Nanobody variants against large ribosomal subunit protein uL22c

The target is large ribosomal subunit protein uL22c: MGNVIKSQVGAQALGKNVRVSVTKMQRIIDRIRNCSYEEALVLLEFMPYRACYPVSQLVLSAAANASNNLGLNKSDLFVSKAWVDNSKYLRRFRPRAQGRGYPIKKPTCKVTIQLSSKSIEK

The starting nanobody, numbered sequentially rather than by an antibody scheme, is: EVQLVESGGGLVQPGGSLTLSCAASGFTFSDAYFAWYRQAPGKKRELVAFISPDGRTDYMDSVKGRFTISRDNAKNSVYLQMNSLRAEDTAVYYCAAKLSSSRDISWGQGTLVTVSS

The two are predicted to dock like this:
């Protein structure tokens, strides 16, 4: 007995421990939400932020998942969901010339990108 | 040979309006994505507005409702209508273009907008 769930078909990609603060990543994610796959990639190349590269890699990965696993056409995909979660700080130690070292905490985040198809059956 | 030439910058009082123009040549205009950027003295360049080949737009939050990006494929031109200008809008404004098939972004030389009383 099979279950048929009528829902919006989409594929996700998850990036753990992305070396950007949640606040900075949220600005990027907010601008690509609801963009088509192609538009999201172009917009990420226009934005002058280092974190755009890992986000663009997630978008590409989600599109590959959709194409390979679900048979979806990449030209029909759009960023249906995008969100950022807190992650643990990456701890680093930097020696100091005065003989005292302090831990350096670098903020990280977890980013999830979902691409969905607009041409999915209702 | 890609060329982007901005014009329309100038001095304007707070609350005023300006229209910036970007004339484009050297590529298939109708296939290109365009954006306006700005850079204030001592600040990083920031994306202001974006327009796709089919006319979909996006804006930075601080300009939503005040600025409008548009394109005219017949004139190979992109525009930025700036209304309700504020002192913090003072910057050099740059037009940028990109084809989806290319990794390169082409830049104009910029046009200065000064908002002061």
């Amino acid at each position: 007995m099979g279950n048929v769930i009528k829902s919006q078909v989409g594929a996700q990609a998850l990036g753990k421990n992305v070396r950007v603060s949640v606040t900075k990543m949220q600005r990027i994610i907010d601008r690509i939400r609801n963009c088509s796959y192609e538009e999201a990639l172009v917009l990420l190349e226009f934005m002058p932020y280092r974190a755009c590269y890992p986000v663009s890699q997630l978008v590409l990965s989600a599109a590959a998942n959709a194409s390979n696993n679900l048979g979806l056409n990449k030209s029909d995909l759009f960023v249906s969901k995008a969100w950022v979660d807190n992650s643990k700080y990456l701890r680093r130690f930097r020696p100091r010339a005065q003989g005292r070292g302090y831990p350096i905490k670098k903020p990280t985040c977890k980013v999830t990108i979902q691409l969905s198809s607009k041409s999915i059956e209702k | 040979e890609v060329q982007l030439v901005e014009s329309g910058g100038g001095l304007v009082q707070p609350g005023g309006s300006l229209t910036l123009s970007c004339a484009a040549s050297g590529f298939t205009f109708s296939d290109a994505y365009f954006a306006w950027y700005r850079q204030a003295p001592g600040k990083k360049r920031e994306l202001v507005a974006f327009i796709s080949p089919d006319g979909r737009t996006d804006y930075m939050d601080s300009v939503k409702g005040r600025f409008t990006i548009s394109r005219d494929n017949a004139k190979n031109s992109v525009y930025l209508q700036m209304n309700s200008l504020r002192a913090e809008d003072t910057a050099v404004y740059y037009c940028a273009a990109k084809l989806s098939s290319s990794r390169d972004i082409s830049w104009g030389q910029g046009t200065l907008v000064t908002v002061s009383s």

Every structure and outcome here comes from computational prediction, and none from an experiment.

The first variant carries D104Y in the binder's CDR3, where the aspartate has no steady contact with the target. If this swap is introduced, binding is predicted to improve over the start. The tyrosine finds no steady partner either, so contacts do not explain the gain. D104Y is kept, and this design becomes the reference, the running best against which each variant is judged.

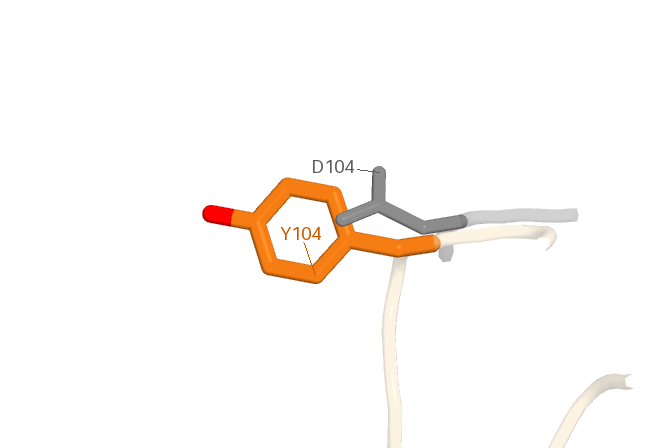
D104Y is shown with the old side chain gray and the new one orange; target residues, blue in close-ups, are too distant to appear. Throughout, dashed lines are the polar contacts of just the one model drawn; the text follows the consensus of the predictions, so the two can differ.

Y33W changes a CDR1 tyrosine that hydrogen-bonds to target E38 and lies against E38, E39, V42 and F46. For this swap, predicted binding is far lower. Tryptophan still reaches the last three but loses E38 entirely, perhaps because its double ring cannot sit as the single ring does.

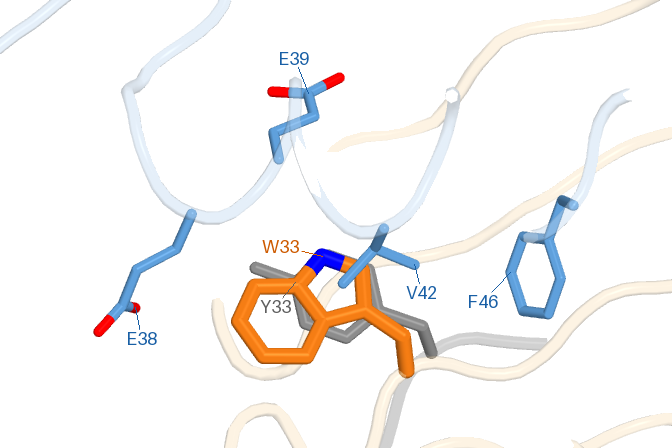
Y33W is shown with target E38, E39, V42 and F46.

S100K replaces a CDR3 serine that touches target E38 and hydrogen-bonds to it. With this swap, modelled affinity falls. The lysine forms a salt bridge with E38, but binder Y33 loses its hold on that glutamate. The new charge pair apparently does not repay the disturbance around it.

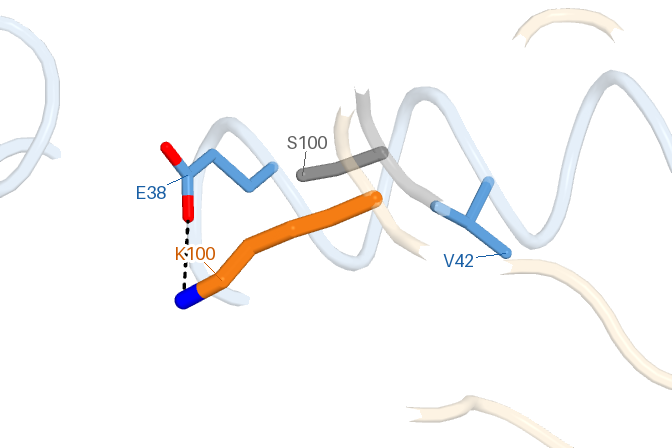
S100K is shown with target E38 and V42.

Y33H puts a smaller, more polar ring in place of the tyrosine that meets target E38, E39, V42 and F46. If it is introduced, binding is expected to weaken greatly. The binder can no longer be placed with confidence, so its new contacts are unknown. Histidine may cover the hydrophobic V42 and F46 too poorly.

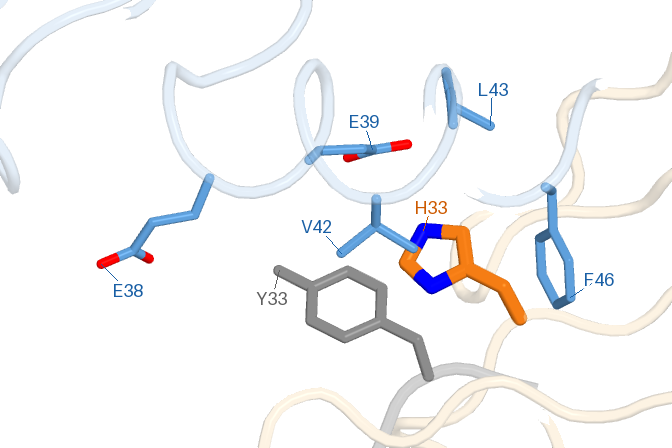
Y33H is shown with target E38, E39, V42, L43 and F46.

D58W replaces the CDR2 aspartate that forms a salt bridge with target R31. For this variant, computed binding is far lower. No reliable arrangement of the complex emerges; the lost charge and the added bulk are both plausible causes.

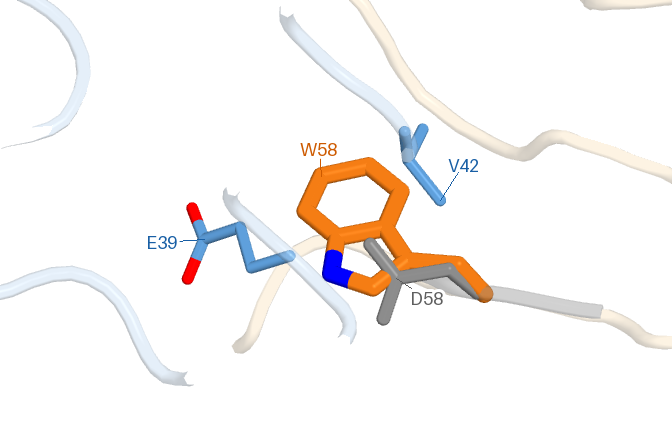
D58W is shown with target E39 and V42, with the old binder laid onto the new pose.

A35W changes a CDR1 alanine that rests against target F46. With tryptophan there, predicted affinity falls sharply. The binder's position becomes uncertain, but a reasonable inference is that alanine leaves room for the target's ring and tryptophan fills that space.

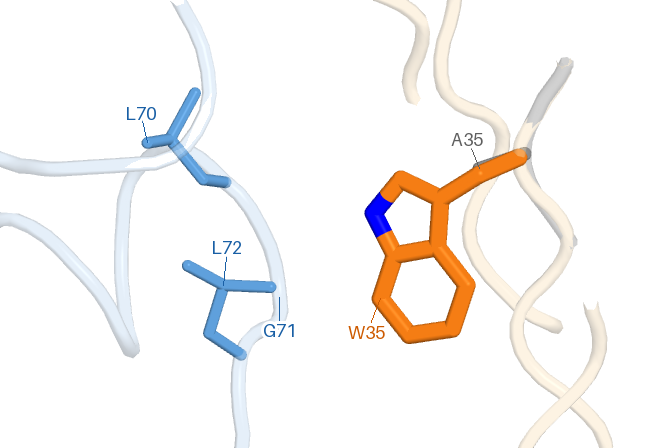
A35W is shown with target L70, G71 and L72, with the old binder laid onto the new pose.

I105V shortens a CDR3 isoleucine that also touches target F46. If this swap is made, binding is predicted to weaken. Valine still meets F46, and binder S52 gains a hydrogen bond to target E39. Neither explains the decline, though one carbon fewer may loosen the fit around the ring.

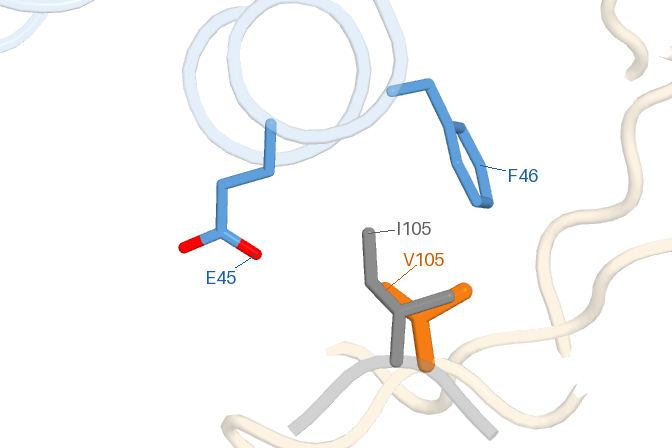
I105V is shown with target E45 and F46.

F34M alters a CDR1 phenylalanine with no lasting target contact. For this swap, modelled binding is lower. Methionine has none either, but binder Y33 no longer rests against target E38, and binder L47 loses target F46. The phenylalanine may support the binding surface from within the nanobody.

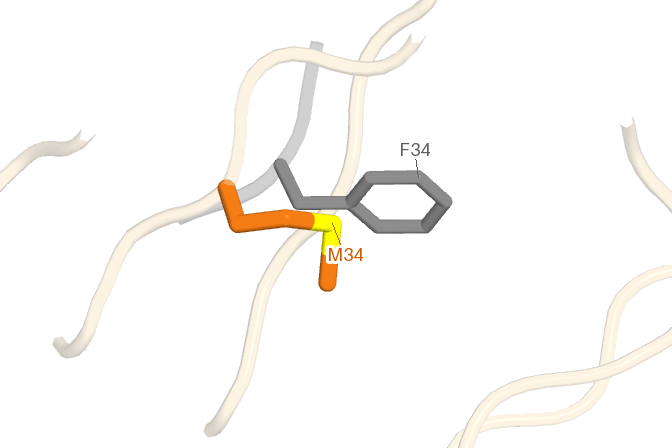
F34M is shown with no target residue near enough to draw.

D54S replaces a CDR2 aspartate that makes no steady target contact in the reference. With serine there, predicted affinity rises. S54 hydrogen-bonds to target E39, binder S52 gains a hydrogen bond and close contact with the same glutamate, and binder R56 reaches target C35. The aspartate lies near E39 in the starting design, so the swap probably trades charge repulsion for a hydrogen-bond donor. D54S joins D104Y in the reference.

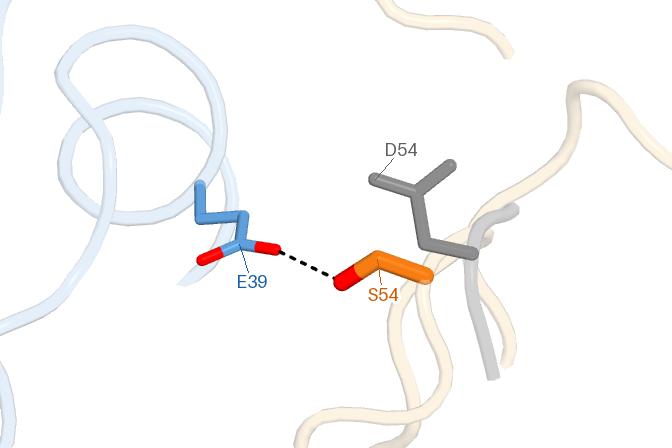
D54S is shown with target E39.

F50M changes the CDR2 phenylalanine that lies against target L43 and F46. If it is introduced, binding is expected to weaken greatly. Methionine keeps both partners, but binder S52 and S54 lose their hydrogen bonds to target E39, which forms a salt bridge with binder R56 instead. The rigid ring may hold CDR2 where the serines can reach E39.

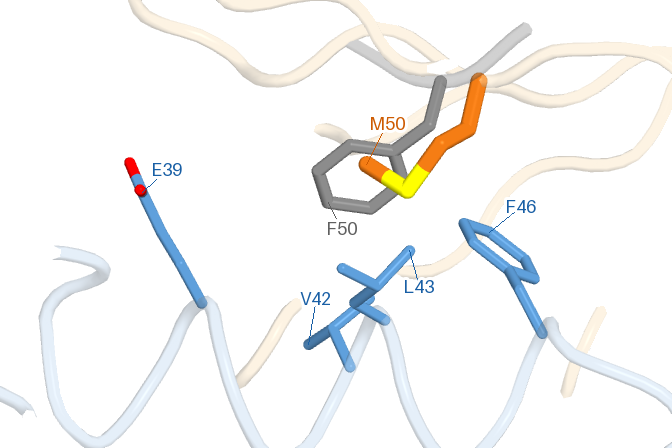
F50M is shown with target E39, V42, L43 and F46.

D58V replaces the aspartate that, in the current reference, touches target R31 and L43 and pairs with the charge of R31. For this swap, computed binding is lower. Valine touches both residues but cannot form the salt bridge, and binder L47 loses target F46. Nonpolar contact alone seems an incomplete substitute for the charge.

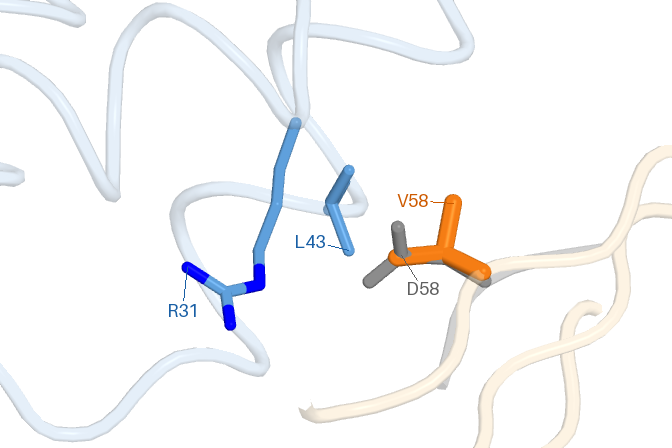
D58V is shown with target R31 and L43.

K98D reverses the charge of a CDR3 lysine that runs along target V42, E45 and F46 and forms a salt bridge with E45. With this swap, predicted affinity falls steeply. Aspartate still touches V42 and F46 but puts a negative charge beside E45, and that repulsion is the likely cause. Binder S100 also loses target E38, while binder I105 gains contact with E45.

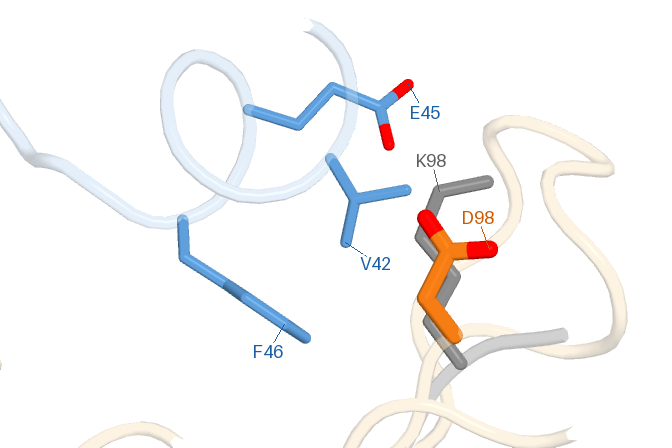
K98D is shown with target V42, E45 and F46.

Y33R puts a positive side chain where the tyrosine meets target E38, E39, V42 and F46. If it is introduced, binding is predicted to weaken greatly. The modelled complex is too uncertain to read contacts from. Despite the two glutamates nearby, a flexible charged chain seems a poor substitute for the ring.

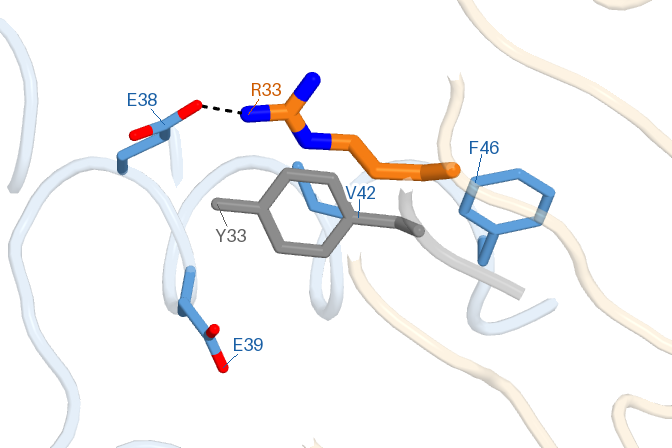
Y33R is shown with target E38, E39, V42 and F46.

S52N enlarges a CDR2 serine that sits against target E39 and hydrogen-bonds to it. For this variant, modelled binding is far lower. Asparagine only grazes E39, and binder S54 loses its hydrogen bond too, while E39 picks up contact with binder F50 and a salt bridge with binder R56. Binder L47 and R56 lose target M47 and C35, respectively. The amide is probably too large for the arrangement that the two serines make.

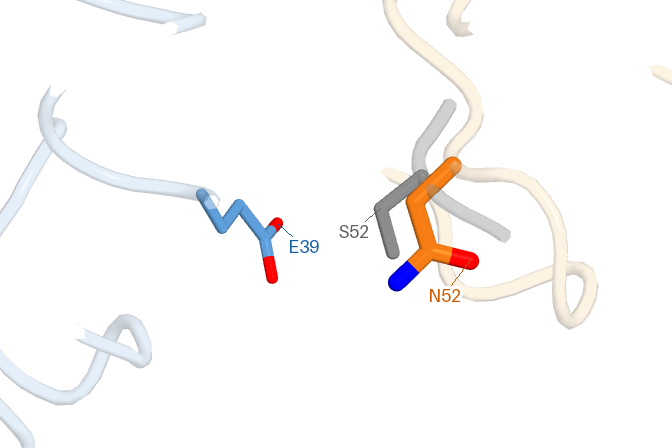
S52N is shown with target E39.

Y33F removes the hydroxyl through which the CDR1 tyrosine hydrogen-bonds to target E38. With this swap, predicted affinity stays about where it was, and the reference keeps tyrosine. Phenylalanine lacks the hydrogen bond but still covers target E38, E39, V42 and F46. Set beside tryptophan, histidine and arginine, this suggests that the fit of a six-membered aromatic ring matters much more than the hydroxyl.

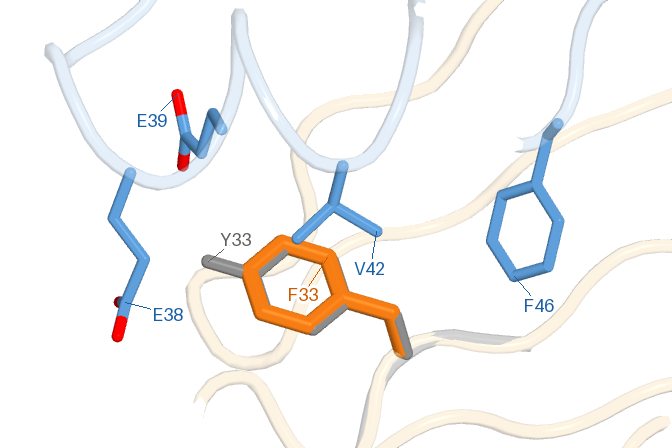
Y33F is shown with target E38, E39, V42 and F46.

D58H replaces the aspartate that pairs with target R31 and touches L43. If this swap is made, binding is expected to weaken greatly. Histidine touches both, and the backbone of binder Y59 gains a hydrogen bond to R31, but the salt bridge is gone. Tryptophan, valine and histidine all remove the negative charge, and the two rings may cost more because they are harder to accommodate.

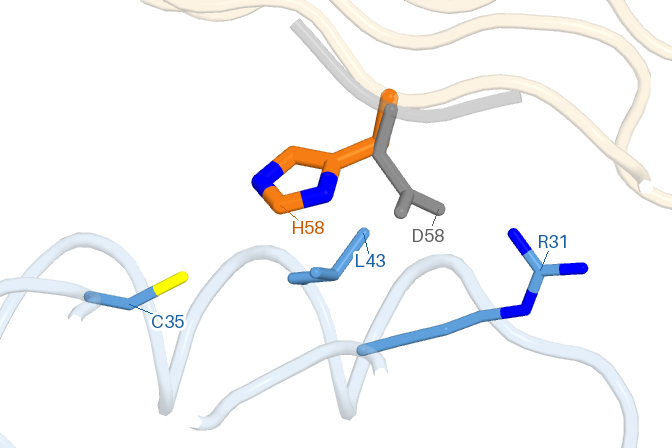
D58H is shown with target R31, C35 and L43.

S100F puts an aromatic ring in place of the CDR3 serine that hydrogen-bonds to target E38. For this swap, computed binding is higher. Phenylalanine gives up that bond but lies across target E38, L41 and V42, and binder R56 gains a hydrogen bond to the backbone of target N34. Covering this nonpolar part of the helix appears more useful than pairing with E38, as serine and lysine do. S100F is carried into the reference.

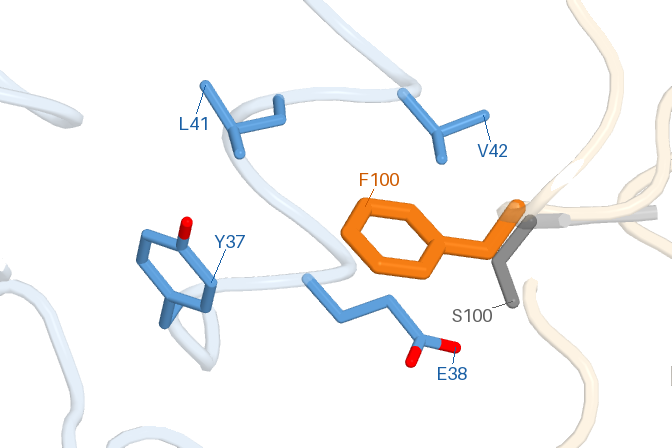
S100F is shown with target Y37, E38, L41 and V42.

R56F replaces a CDR2 arginine that hydrogen-bonds to the backbone of target R33 and N34 and touches C35 and E39. With this swap, modelled affinity holds roughly steady, and the reference keeps arginine. Phenylalanine retains the contacts with C35 and E39 without the hydrogen bonds. Those bonds may add little, or the ring may make up for them.

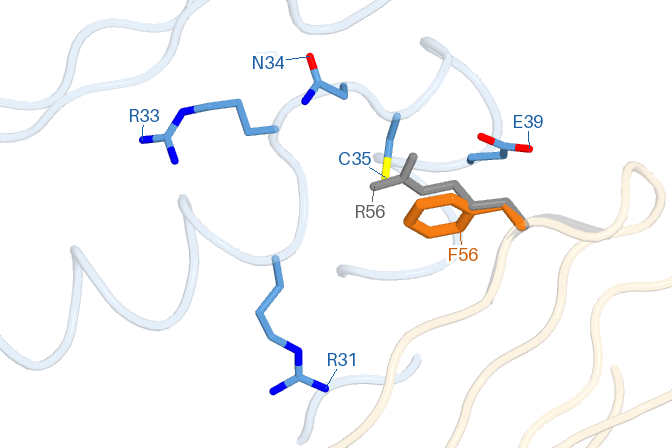
R56F is shown with target R31, R33, N34, C35 and E39.

The best design overall combines D54S, S100F and D104Y. It is predicted to bind far better than the start, and its interface is modelled with confidence.

Its sequence is: EVQLVESGGGLVQPGGSLTLSCAASGFTFSDAYFAWYRQAPGKKRELVAFISPSGRTDYMDSVKGRFTISRDNAKNSVYLQMNSLRAEDTAVYYCAAKLFSSRYISWGQGTLVTVSS

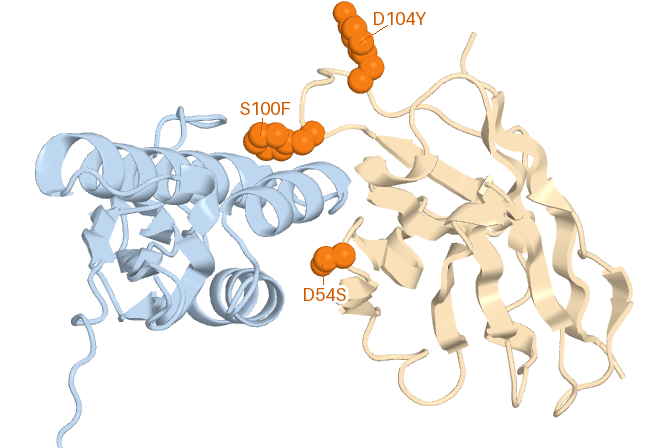
The whole final complex is shown with the target pale blue, the binder pale orange and the side chains changed by D54S, S100F and D104Y as orange spheres.

The predictions favor a binder that covers the hydrophobic helical surface formed by target L41, V42, L43 and F46. Target F46 is surrounded by binder Y33, A35, F50, K98 and I105, along with framework L47 and Y37, the last of which also hydrogen-bonds to its backbone. Among the side chains compared, the preferred ones are tyrosine or phenylalanine at binder position 33, the small alanine at 35, phenylalanine at 50 and 100, and isoleucine at 105.

Around that patch, the predictions favor polar partners matched to the target's charges: serines at binder positions 52 and 54 for target E39, aspartate at 58 for target R31, and lysine at 98 for target E45. Binder position 56 accepts arginine or phenylalanine, and binder F34 and Y104 are favored although neither steadily touches the target. The swaps to avoid are those that put an acid beside target E39 or E45, add bulk at binder positions 35 or 52, remove the charge at 58, or place a positive side chain at 33 or 100, where a ring is predicted to serve better despite the neighboring glutamates.